# Designing an antibody Fv against a Phytophthora parasitica RxLR effector

This site posed a problem of mixed chemistry. Its helices and loops placed acidic and basic side chains among aromatic and aliphatic ones, so a binder had to cover greasy patches while finding partners for the charges it buried. The target was an RxLR effector protein from Phytophthora parasitica, possibly a single domain of it, and the binder was an antibody Fv. All structures and outcomes here were computed, so the effects on binding, however plausible, remain unmeasured predictions.

Target sequence: MVKKGKATVSTKVRDMVLWKEYQKTIGKKFTDLQITEAWLRDGRTLDDVFDRWIRLDKSPKQAAKNLVAYGTTPGQLYNVLRNRNMNLREMRPIWQSVGMSDSQLRTIRLKLQG

Starting Fv: VH: EVQLQESGPGLVQPSQSLSITCTVSGFSLTKPFMHWVRQSPGKGLEWLGVIGGFGLESYNAAFISRLSISKDNSKSQVFFKMNSLQTNDTAIYFCVREQILNSYHRYWGQGTLVTVSA VL: DVLMTQTPLSLPVSLGDQASISCRSSQTLSSGNRVSNLEWYLQKPGQSPKLLIYKVSNRFSGVPDRFSGSGSGTDFTLKISRVEAADLGVYYCFQYLLLRGTFGGGTKLEIK

Modelled complex:
């Protein structure tokens, strides 16, 4: 099927531009984790990187896993999820998928909401 | 305690390859970016390349055809290999640890002098 | 690659003077929601370079507040409000954009 939504395809291509250049130069394919660290080192925020993974059709769980594998703290992850207007019920499955406890989530929520 | 120590050959003849090992302690190589930088009287500091925590490699465009960086996380070692050395490659070579989340620590090794001489 | 032009190459001062060092990039280091990766280092004789400023204006841990960084786009400045003997040495700016880094040519801060 020929795609007609050029903007959607163009957005995904732009999100991949960095690692495409790398693959050609080095002759290696990049993993999601390598792309994540490249975006963060290039100065992108955790929020921006999370959204880029969502635009590339990763689940919120996978996007969170990519950030946490690089060393995102529980408080940083909470803020990323909160900035997407997720309530506790929506956060919990994502939170648990990266190995963080419900008690951590409650403690951080109380600390950060103030 | 974070420590980085470069180990290189000291003297290399023109056209030969250079191998330097950066041995680290006090941290895991699984997260930080590990950079290679050299310093010469004529050019000051030159950034040569980097390997990321997950193995992403990036190189200075002038060096990409003859330089490779790799690592072995289990040995706590980062490897620098550069081919086709010439006399203007004489420099002190450093490995540098960079962490970009949670703290912005920069740790430099003491450097290893590499002299390229016929 | 991004070129970094650093001026002056030599900056003679008296202790207590204010000093200002400039760094200019060949292309903008600021774009959209991307944070500029512009850093300043000091290298004293016989030592490895030490980070002073990261992300344009943030002082690294332990760096005195007489050091300040500023700038955006292509123009960046390091200022030292009152130079002390411990501040003498060679200053380098450094940028990291699109996974490639570049140092400026250096500025030697020295006594008149």
């Amino acid at each position: 099927m020929v795609k007609k939504g050029k903007a959607t395809v163009s957005t995904k291509v732009r999100d991949m531009v960095l690692w495409k250049e790398y693959q050609k130069t080095i002759g290696k394919k990049f993993t999601d984790l390598q792309i994540t660290e490249a975006w963060l080192r290039d100065g992108r925020t955790l929020d921006d990187v999370f959204d880029r993974w969502i635009r590339l059709d990763k689940s919120p769980k996978q996007a969170a896993k990519n950030l946490v594998a690089y060393g995102t703290t529980p408080g940083q992850l909470y803020n990323v999820l909160r900035n997407r207007n997720m309530n506790l019920r929506e956060m919990r499955p994502i939170w648990q998928s990266v190995g963080m406890s419900d008690s951590q989530l409650r403690t951080i929520r109380l600390k950060l909401q103030g | 305690e974070v420590q980085l120590q470069e180990s290189g050959p000291g003297l290399v003849q023109p056209s030969q390859s250079l191998s330097i090992t950066c041995t680290v302690s006090g941290f895991s190589l699984t997260k930080p970016f590990m950079h290679w930088v050299r310093q010469s009287p004529g050019k000051g500091l030159e950034w040569l390349g980097v390997i990321g925590g997950f193995g992403l490699e990036s190189y200075n465009a002038a060096f990409i055809s003859r330089l490779s960086i790799s690592k072995d996380n289990s040995k706590s070692q980062v490897f620098f290999k550069m081919n086709s050395l010439q006399t203007n490659d004489t420099a002190i070579y450093f490995c540098v640890r960079e962490q970009i989340l949670n703290s912005y620590h920069r740790y430099w090794g003491q450097g290893t002098l590499v002299t390229v001489s016929a | 690659d991004v070129l970094m032009t650093q001026t002056p190459l030599s900056l003679p001062v008296s202790l207590g003077d204010q000093a200002s060092i400039s760094c200019r990039s060949s292309q903008t280091l600021s774009s959209g929601n991307r944070v500029s990766n512009l850093e300043w280092y000091l290298q004293k004789p016989g030592q490895s370079p030490k980070l002073l400023i990261y992300k344009v204006s943030n002082r690294f841990s332990g760096v005195p507040d007489r050091f300040s960084g500023s700038g955006s786009g292509t123009d960046f400045t390091l200022k030292i409000s009152r130079v002390e003997a411990a501040d003498l040495g060679v200053y380098y700016c450094f940028q990291y954009l699109l996974l490639r880094g570049t140092f400026g040519g250096g500025t030697k801060l020295e006594i008149k």

Binder residues carry HC (heavy chain) or LC (light chain), and residues without a prefix belong to the target. Numbering runs sequentially along each chain rather than following an antibody scheme.

In the starting model, CDR-H2 lay along Gln34 and Glu37, while CDR-H3 and the light chain surrounded Arg41. Each variant was built on, and compared with, the best design so far.

## 1. HC position 52

Threonine in place of HC Gly52, in CDR-H2, underperformed the starting design in silico. The glycine had only grazed Glu37, whereas threonine packed against it and formed a hydrogen bond. However, HC Leu56 lost its packing and backbone hydrogen bond with Glu37, and HC Phe54 left Ala69. The branched side chain may have gained its contact by displacing the rest of the loop.

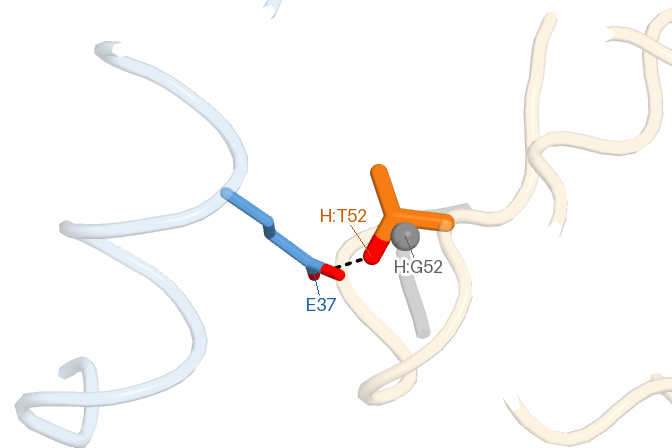
Threonine in place of HC Gly52 beside Glu37, with the old residue gray, the new one orange and the target's residues blue. Here and below, any dashes link polar atoms that lie close in one sampled model; the text follows the consensus of the predictions, so the two can differ.

## 2. LC positions 96 and 99

With tryptophan in place of LC Tyr96 and histidine in place of LC Leu99, both in CDR-L3, the variant outperformed the starting design in silico. Tryptophan kept the tyrosine's packing on Arg41, offering a broader ring to the flat guanidinium group. Histidine kept the leucine's contact with Tyr22 and exchanged Ala38 for Trp19. HC Leu56 also reached Trp19, and HC Tyr59 and HC Ile64 engaged Tyr22.

Fuller coverage of these target aromatics may have helped, although neither mutation was tested alone. Both were carried forward.

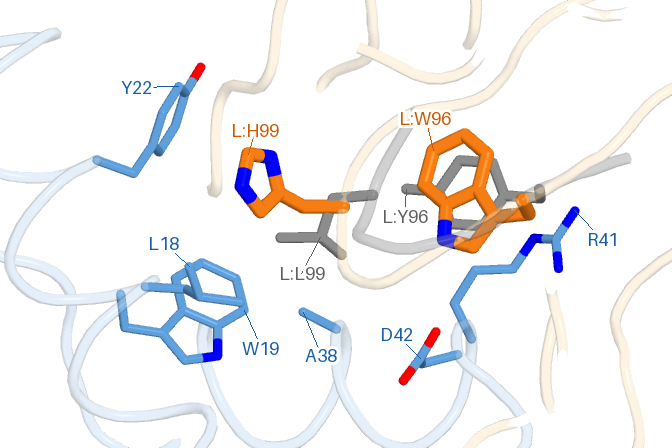
Tryptophan in place of LC Tyr96 and histidine in place of LC Leu99, shown with Leu18, Trp19, Tyr22, Ala38, Arg41 and Asp42.

## 3. HC position 100

Methionine in place of HC Ile100, in CDR-H3, underperformed by a wide margin in silico. Isoleucine had packed against Leu40, Arg41 and Tyr70, and methionine let go of Tyr70. Salt bridges from LC Arg34 to Asp42 and from LC Glu39 to Arg41 also disappeared, despite new CDR-L3 hydrogen bonds to Asp42. A flexible, unbranched chain probably fitted this spot less snugly.

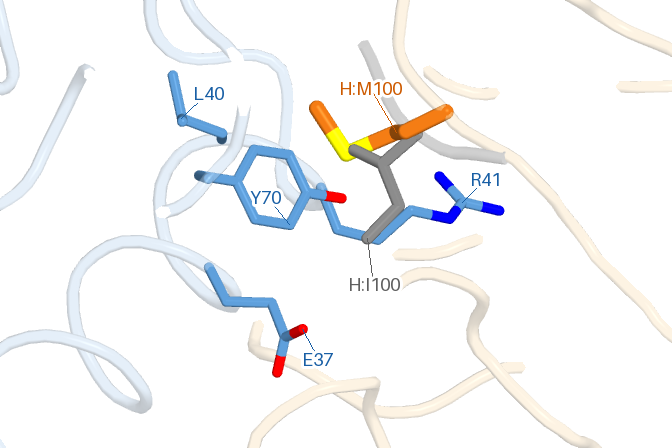
Methionine in place of HC Ile100, near Glu37, Leu40, Arg41 and Tyr70.

## 4. HC positions 98 and 101

This CDR-H3 variant had serine in place of HC Glu98 and methionine in place of HC Leu101, and it greatly underperformed in silico. Methionine packed on Leu40 and Tyr70, where leucine had made only glancing contacts. Serine offered Arg41 a neutral hydrogen bond instead of the glutamate's packing and salt bridge, and LC Glu39 lost its bridge to Arg41 too. Leaving that arginine without a countercharge was a likely cost, though the two mutations were not separated.

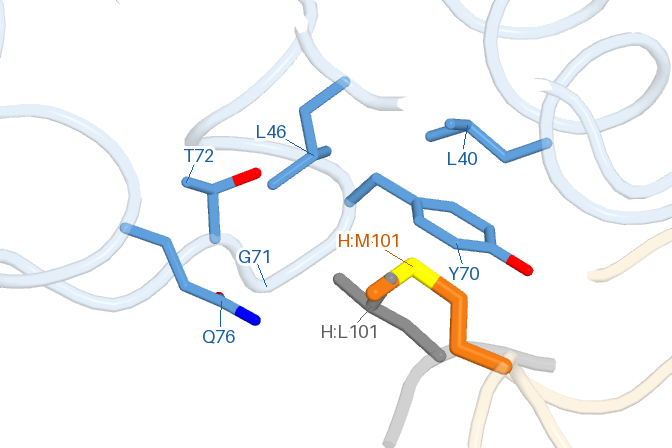
Methionine in place of HC Leu101, with Leu40, Leu46, Tyr70, Gly71, Thr72 and Gln76.

## 5. LC position 31

In silico, lysine in place of LC Ser31 underperformed the best design so far. This CDR-L1 serine had hydrogen-bonded to Arg44, while lysine found no lasting partner. LC Leu98 also slipped off Asp15 and Trp19. The mutation removed a hydrogen-bond acceptor and brought a positive charge near an arginine, either of which could have hurt.

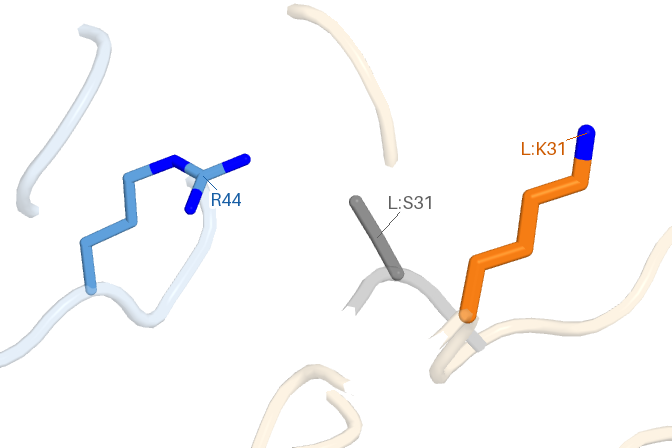
Lysine in place of LC Ser31, shown with Arg44.

## 6. HC position 100 and LC position 96

Valine in place of HC Ile100, together with phenylalanine in place of LC Trp96, underperformed badly in silico. The shorter valine still touched Arg41 but no longer packed on Leu40 or Tyr70. Phenylalanine stayed on Arg41 with a smaller ring, and LC Arg34 lost its salt bridge to Asp42. Both mutations trimmed the surface around Arg41, and their separate effects were unknown.

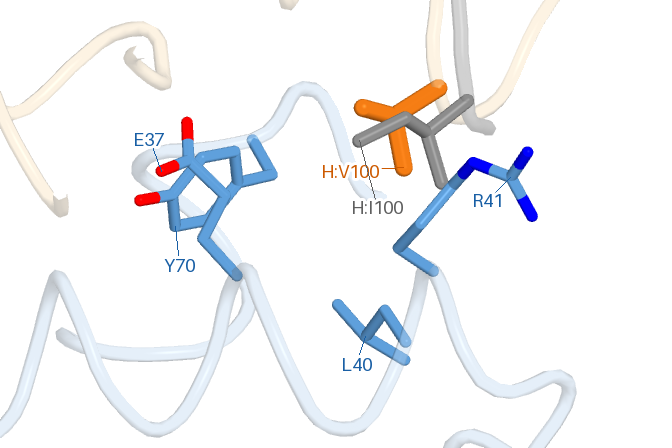
Valine in place of HC Ile100, alongside Glu37, Leu40, Arg41 and Tyr70.

## 7. LC positions 34 and 39

Glutamine in place of LC Arg34 and valine in place of LC Glu39, both in CDR-L1, gave a variant that strongly underperformed in silico. Glutamine kept the hydrogen bond to the backbone of Asp42 and replaced a like-charge encounter with Arg44 by a hydrogen bond. But the arginine's salt bridge to Asp42 was gone, as was the glutamate's to Arg41, and valine made no stable contact. LC Leu98 also left Asp15, Leu18 and Trp19. Relieving one repulsion apparently did not make up for these losses.

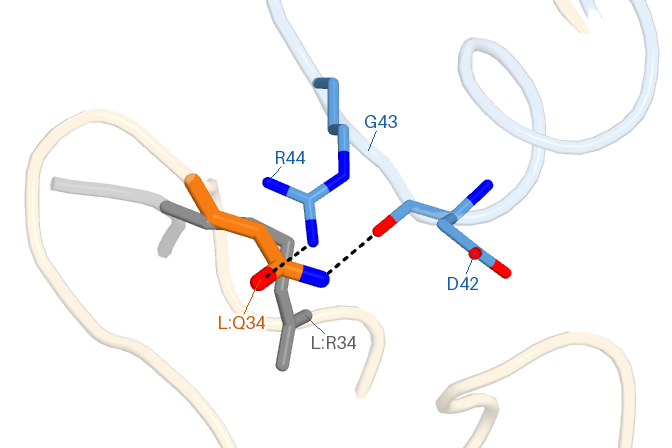
Glutamine in place of LC Arg34, facing Asp42, Gly43 and Arg44.

## 8. LC position 31

The variant with isoleucine in place of LC Ser31 heavily underperformed in silico. Isoleucine merely brushed Arg44, and nearby LC Arg34 lost its packing and salt bridge with Asp42. Since a charged and a nonpolar replacement had both given up the hydrogen bond to Arg44, the serine's small size and hydroxyl probably suited this polar edge.

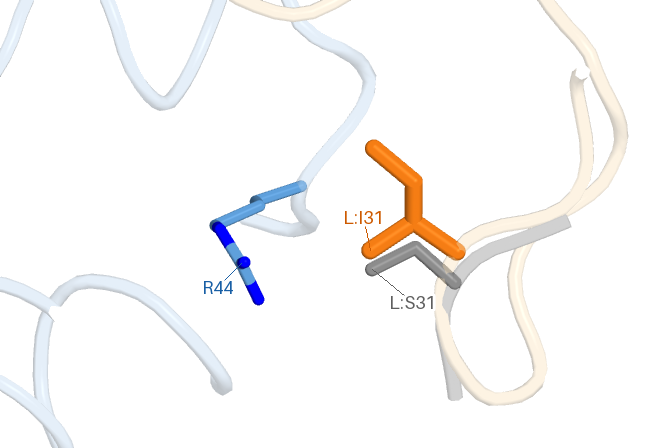
Isoleucine in place of LC Ser31, next to Arg44.

## 9. HC positions 52 and 58

Alanine in place of HC Gly52 was paired with histidine in place of HC Ser58, and the pair severely underperformed in silico. Previously the glycine had sat close to Glu37 and the serine had rested on Tyr22. The variant could not be placed reliably on the target, so its contacts offered no explanation. Crowding in CDR-H2 was possible, but the larger threonine had still allowed a pose at position 52, so alanine's bulk alone seemed an insufficient cause.

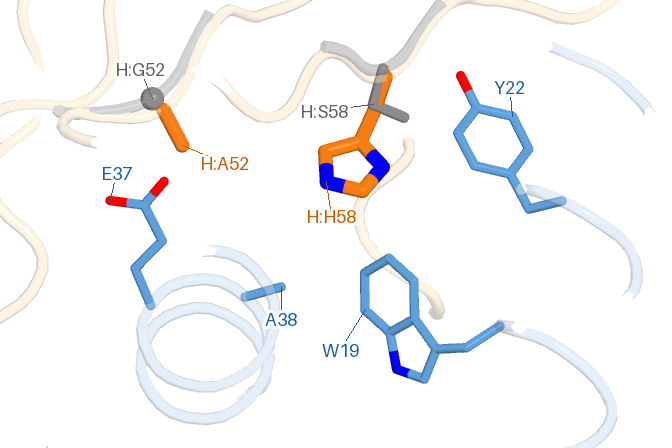
Alanine in place of HC Gly52 and histidine in place of HC Ser58, laid onto the earlier design's pose with Trp19, Tyr22, Glu37 and Ala38.

## 10. LC position 98

Methionine in place of LC Leu98, in CDR-L3, underperformed in silico. It retained the leucine's packing on Asp15 and Leu18, but lost Trp19 and the backbone hydrogen bond to Asp42. The branched leucine may have been better at meeting the indole ring while holding the loop's backbone in position.

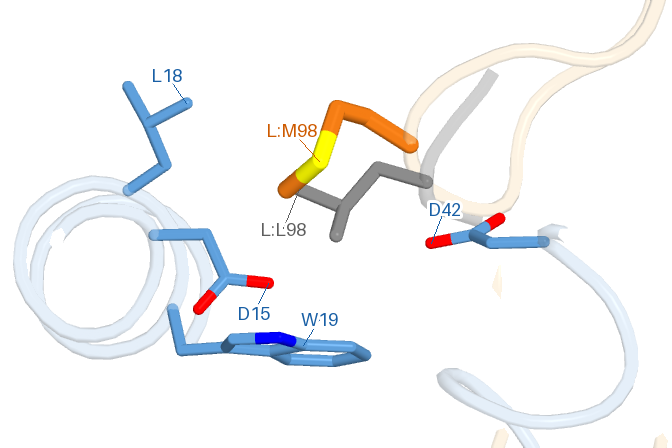
Methionine in place of LC Leu98, with Asp15, Leu18, Trp19 and Asp42.

## 11. HC position 56

Phenylalanine in place of HC Leu56, in CDR-H2, outperformed the best design so far in silico. Leucine had packed on Trp19, Phe30 and Gln34. The ring kept these and extended to Tyr22, Glu37 and Ala38, while the backbones of HC Gly55 and HC Phe56 both hydrogen-bonded to Glu37. HC Ser58 gained a hydrogen bond to Tyr22 as HC Tyr59 and HC Ile64 released that residue.

The larger, flat side chain seemed to fill an aromatic-lined hollow and settle the loop against the helix. This mutation was carried forward.

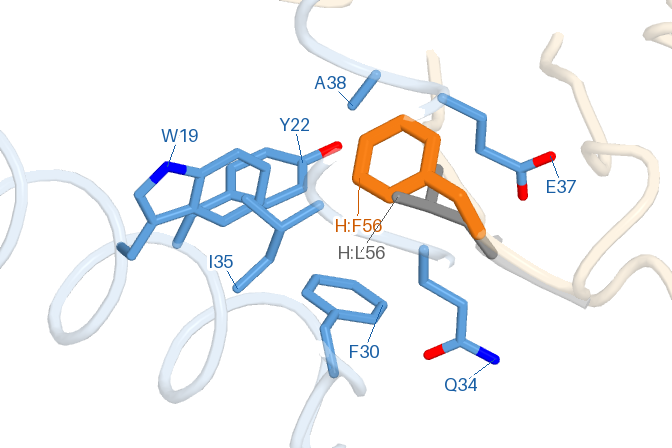
Phenylalanine in place of HC Leu56, among Trp19, Tyr22, Phe30, Gln34, Ile35, Glu37 and Ala38.

## 12. HC positions 52 and 53

With lysine in place of HC Gly52 and asparagine in place of HC Gly53, the variant underperformed drastically in silico. HC Gly52 had lain near Glu37, and the backbone of HC Gly53 had hydrogen-bonded to it. No dependable binding arrangement emerged for the variant. Although lysine could in principle pair with Glu37, the loop may have needed the compactness or backbone freedom of its glycines.

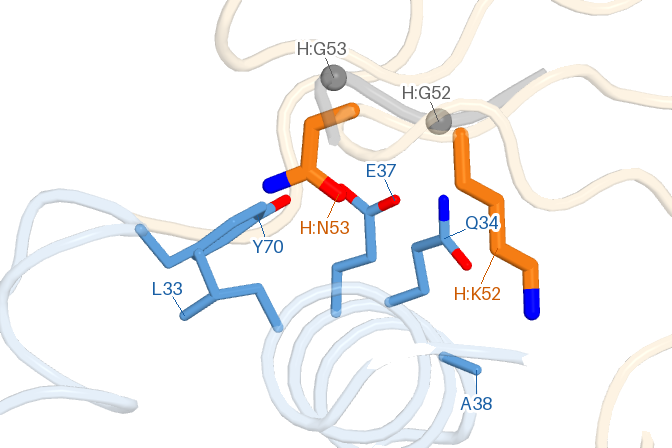
Lysine in place of HC Gly52 and asparagine in place of HC Gly53, overlaid on the earlier design's pose with Leu33, Gln34, Glu37, Ala38 and Tyr70.

## 13. HC position 59

Phenylalanine in place of HC Tyr59, in CDR-H2, performed about level with the best design so far in silico. Either ring packed on Ile26, suggesting that the hydroxyl contributed little. The tyrosine was retained.

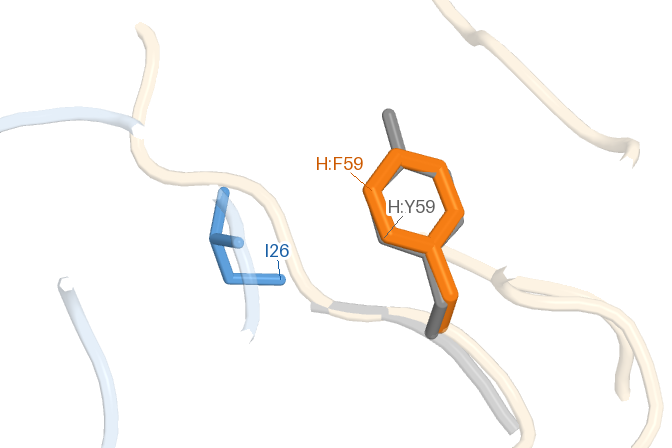
Phenylalanine in place of HC Tyr59, against Ile26.

## 14. LC position 94

Tyrosine in place of LC Phe94, in CDR-L3, made no appreciable difference in silico. Both residues only skimmed Arg41, and the added hydroxyl found no partner on the target. The mutation was not kept.

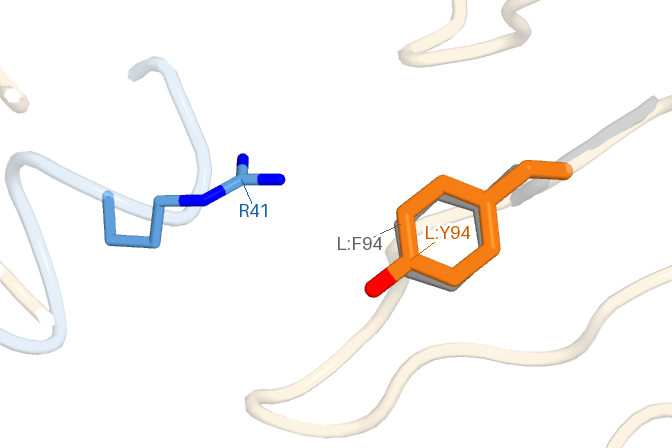
Tyrosine in place of LC Phe94, near Arg41.

## 15. HC position 33 and LC position 100

Combining proline in place of HC Phe33 (CDR-H1) with lysine in place of LC Arg100 (CDR-L3) produced a variant that underperformed sharply in silico. Phenylalanine had spanned Glu37 and Arg41, but proline reached only Arg41, and HC Phe54 and HC Gly55 lost contacts with Glu37 as well. Lysine gave up the arginine's faint touch on Tyr22 and Thr25. The disruption around Glu37 pointed toward the proline, but no variant isolated it.

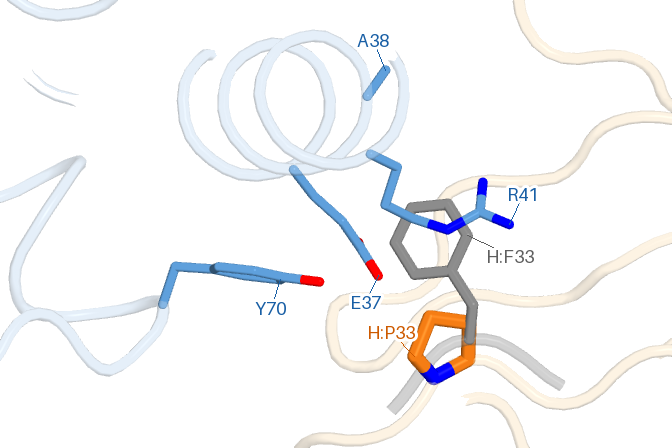
Proline in place of HC Phe33, with Glu37, Ala38, Arg41 and Tyr70.

## 16. HC position 102

The design with glycine in place of HC Asn102, in CDR-H3, roughly matched the best design so far in silico. The hydrogen bond to Gln76 vanished with the side chain. Such a bond at the rim of an interface competes with water and may have been worth little. The asparagine stayed.

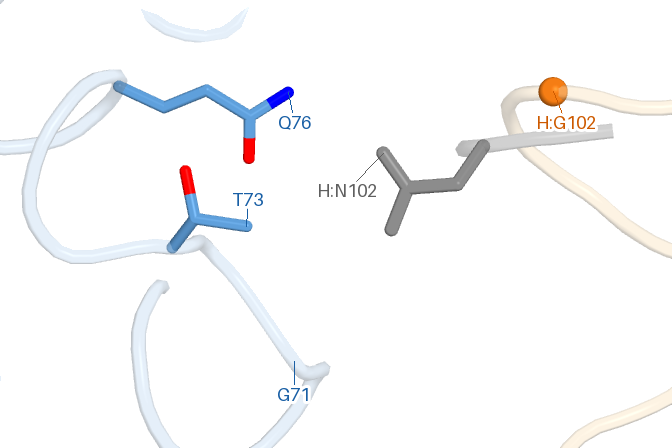
Glycine in place of HC Asn102, near Gly71, Thr73 and Gln76.

## 17. HC position 101 and LC position 39

Valine in place of HC Leu101, with threonine in place of LC Glu39, underperformed in silico. Valine kept the leucine's contact with Tyr70 but lost Gly71, and threonine lost what was by then only a light touch on Arg41. HC Ile100 also came off Leu40, and LC Asn37 lost its hydrogen bond to the backbone of Asp42. Shorter reach, the missing negative charge, or both could have been responsible.

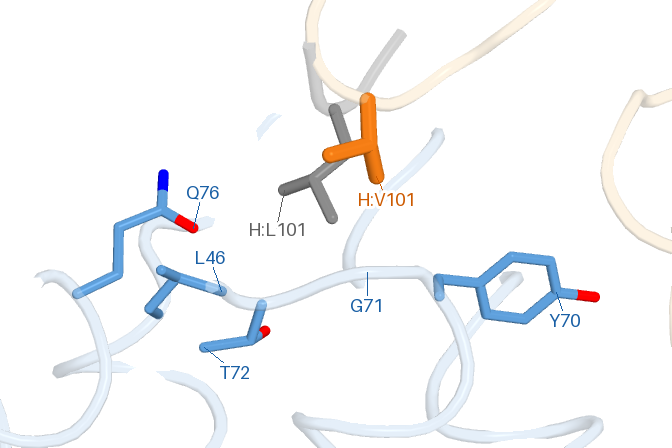
Valine in place of HC Leu101, with Leu46, Tyr70, Gly71, Thr72 and Gln76.

## The resulting design

The best design overall was variant 11, which carried tryptophan in place of LC Tyr96, histidine in place of LC Leu99 and phenylalanine in place of HC Leu56. It far outperformed the starting design in silico, although confidence in its predicted interface was only moderate.

Final Fv: VH: EVQLQESGPGLVQPSQSLSITCTVSGFSLTKPFMHWVRQSPGKGLEWLGVIGGFGFESYNAAFISRLSISKDNSKSQVFFKMNSLQTNDTAIYFCVREQILNSYHRYWGQGTLVTVSA VL: DVLMTQTPLSLPVSLGDQASISCRSSQTLSSGNRVSNLEWYLQKPGQSPKLLIYKVSNRFSGVPDRFSGSGSGTDFTLKISRVEAADLGVYYCFQWLLHRGTFGGGTKLEIK

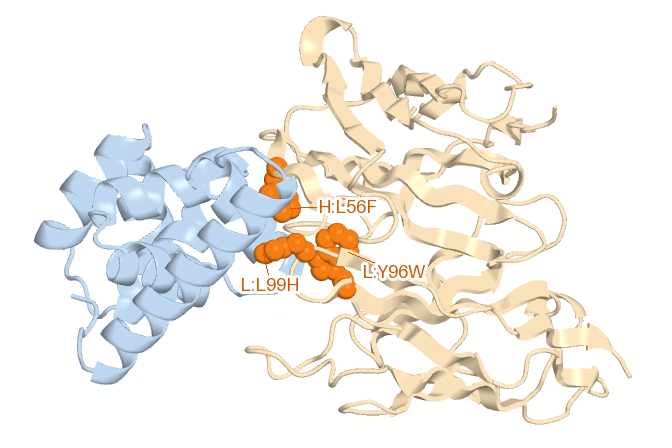
The whole final complex, with the target pale blue, the binder pale orange and the side chains that differ from the start as orange spheres.

## What the predictions favored at this site

The predictions favored aromatic side chains against the target's aromatic patch. Phenylalanine at HC 56, among Trp19, Tyr22 and Phe30, was the only gain traced to a single mutation. Tryptophan at LC 96 and histidine at LC 99 helped as a pair, covering Arg41 and Trp19 and, in the final model, hydrogen-bonding to Asp42.

Glu37 and Arg41 formed the polar core. The models favored meeting Glu37 with the CDR-H2 backbone, keeping glycines at HC 52 and 53 and phenylalanines at HC 33 and 54. Arg41 appeared best served by an acidic partner at HC 98 and isoleucine packed alongside at HC 100. Toward the edges, leucine was preferred at LC 98 and serine at LC 31.

Predicted performance fell with added bulk at the CDR-H2 glycines, with methionine or valine replacing leucine or isoleucine at the interface, and with the removal of charged partners for Arg41 and Asp42, though several of these changes were tested only in pairs. The hydroxyl changes at HC 59 and LC 94 and the loss of the side chain at HC 102 mattered little.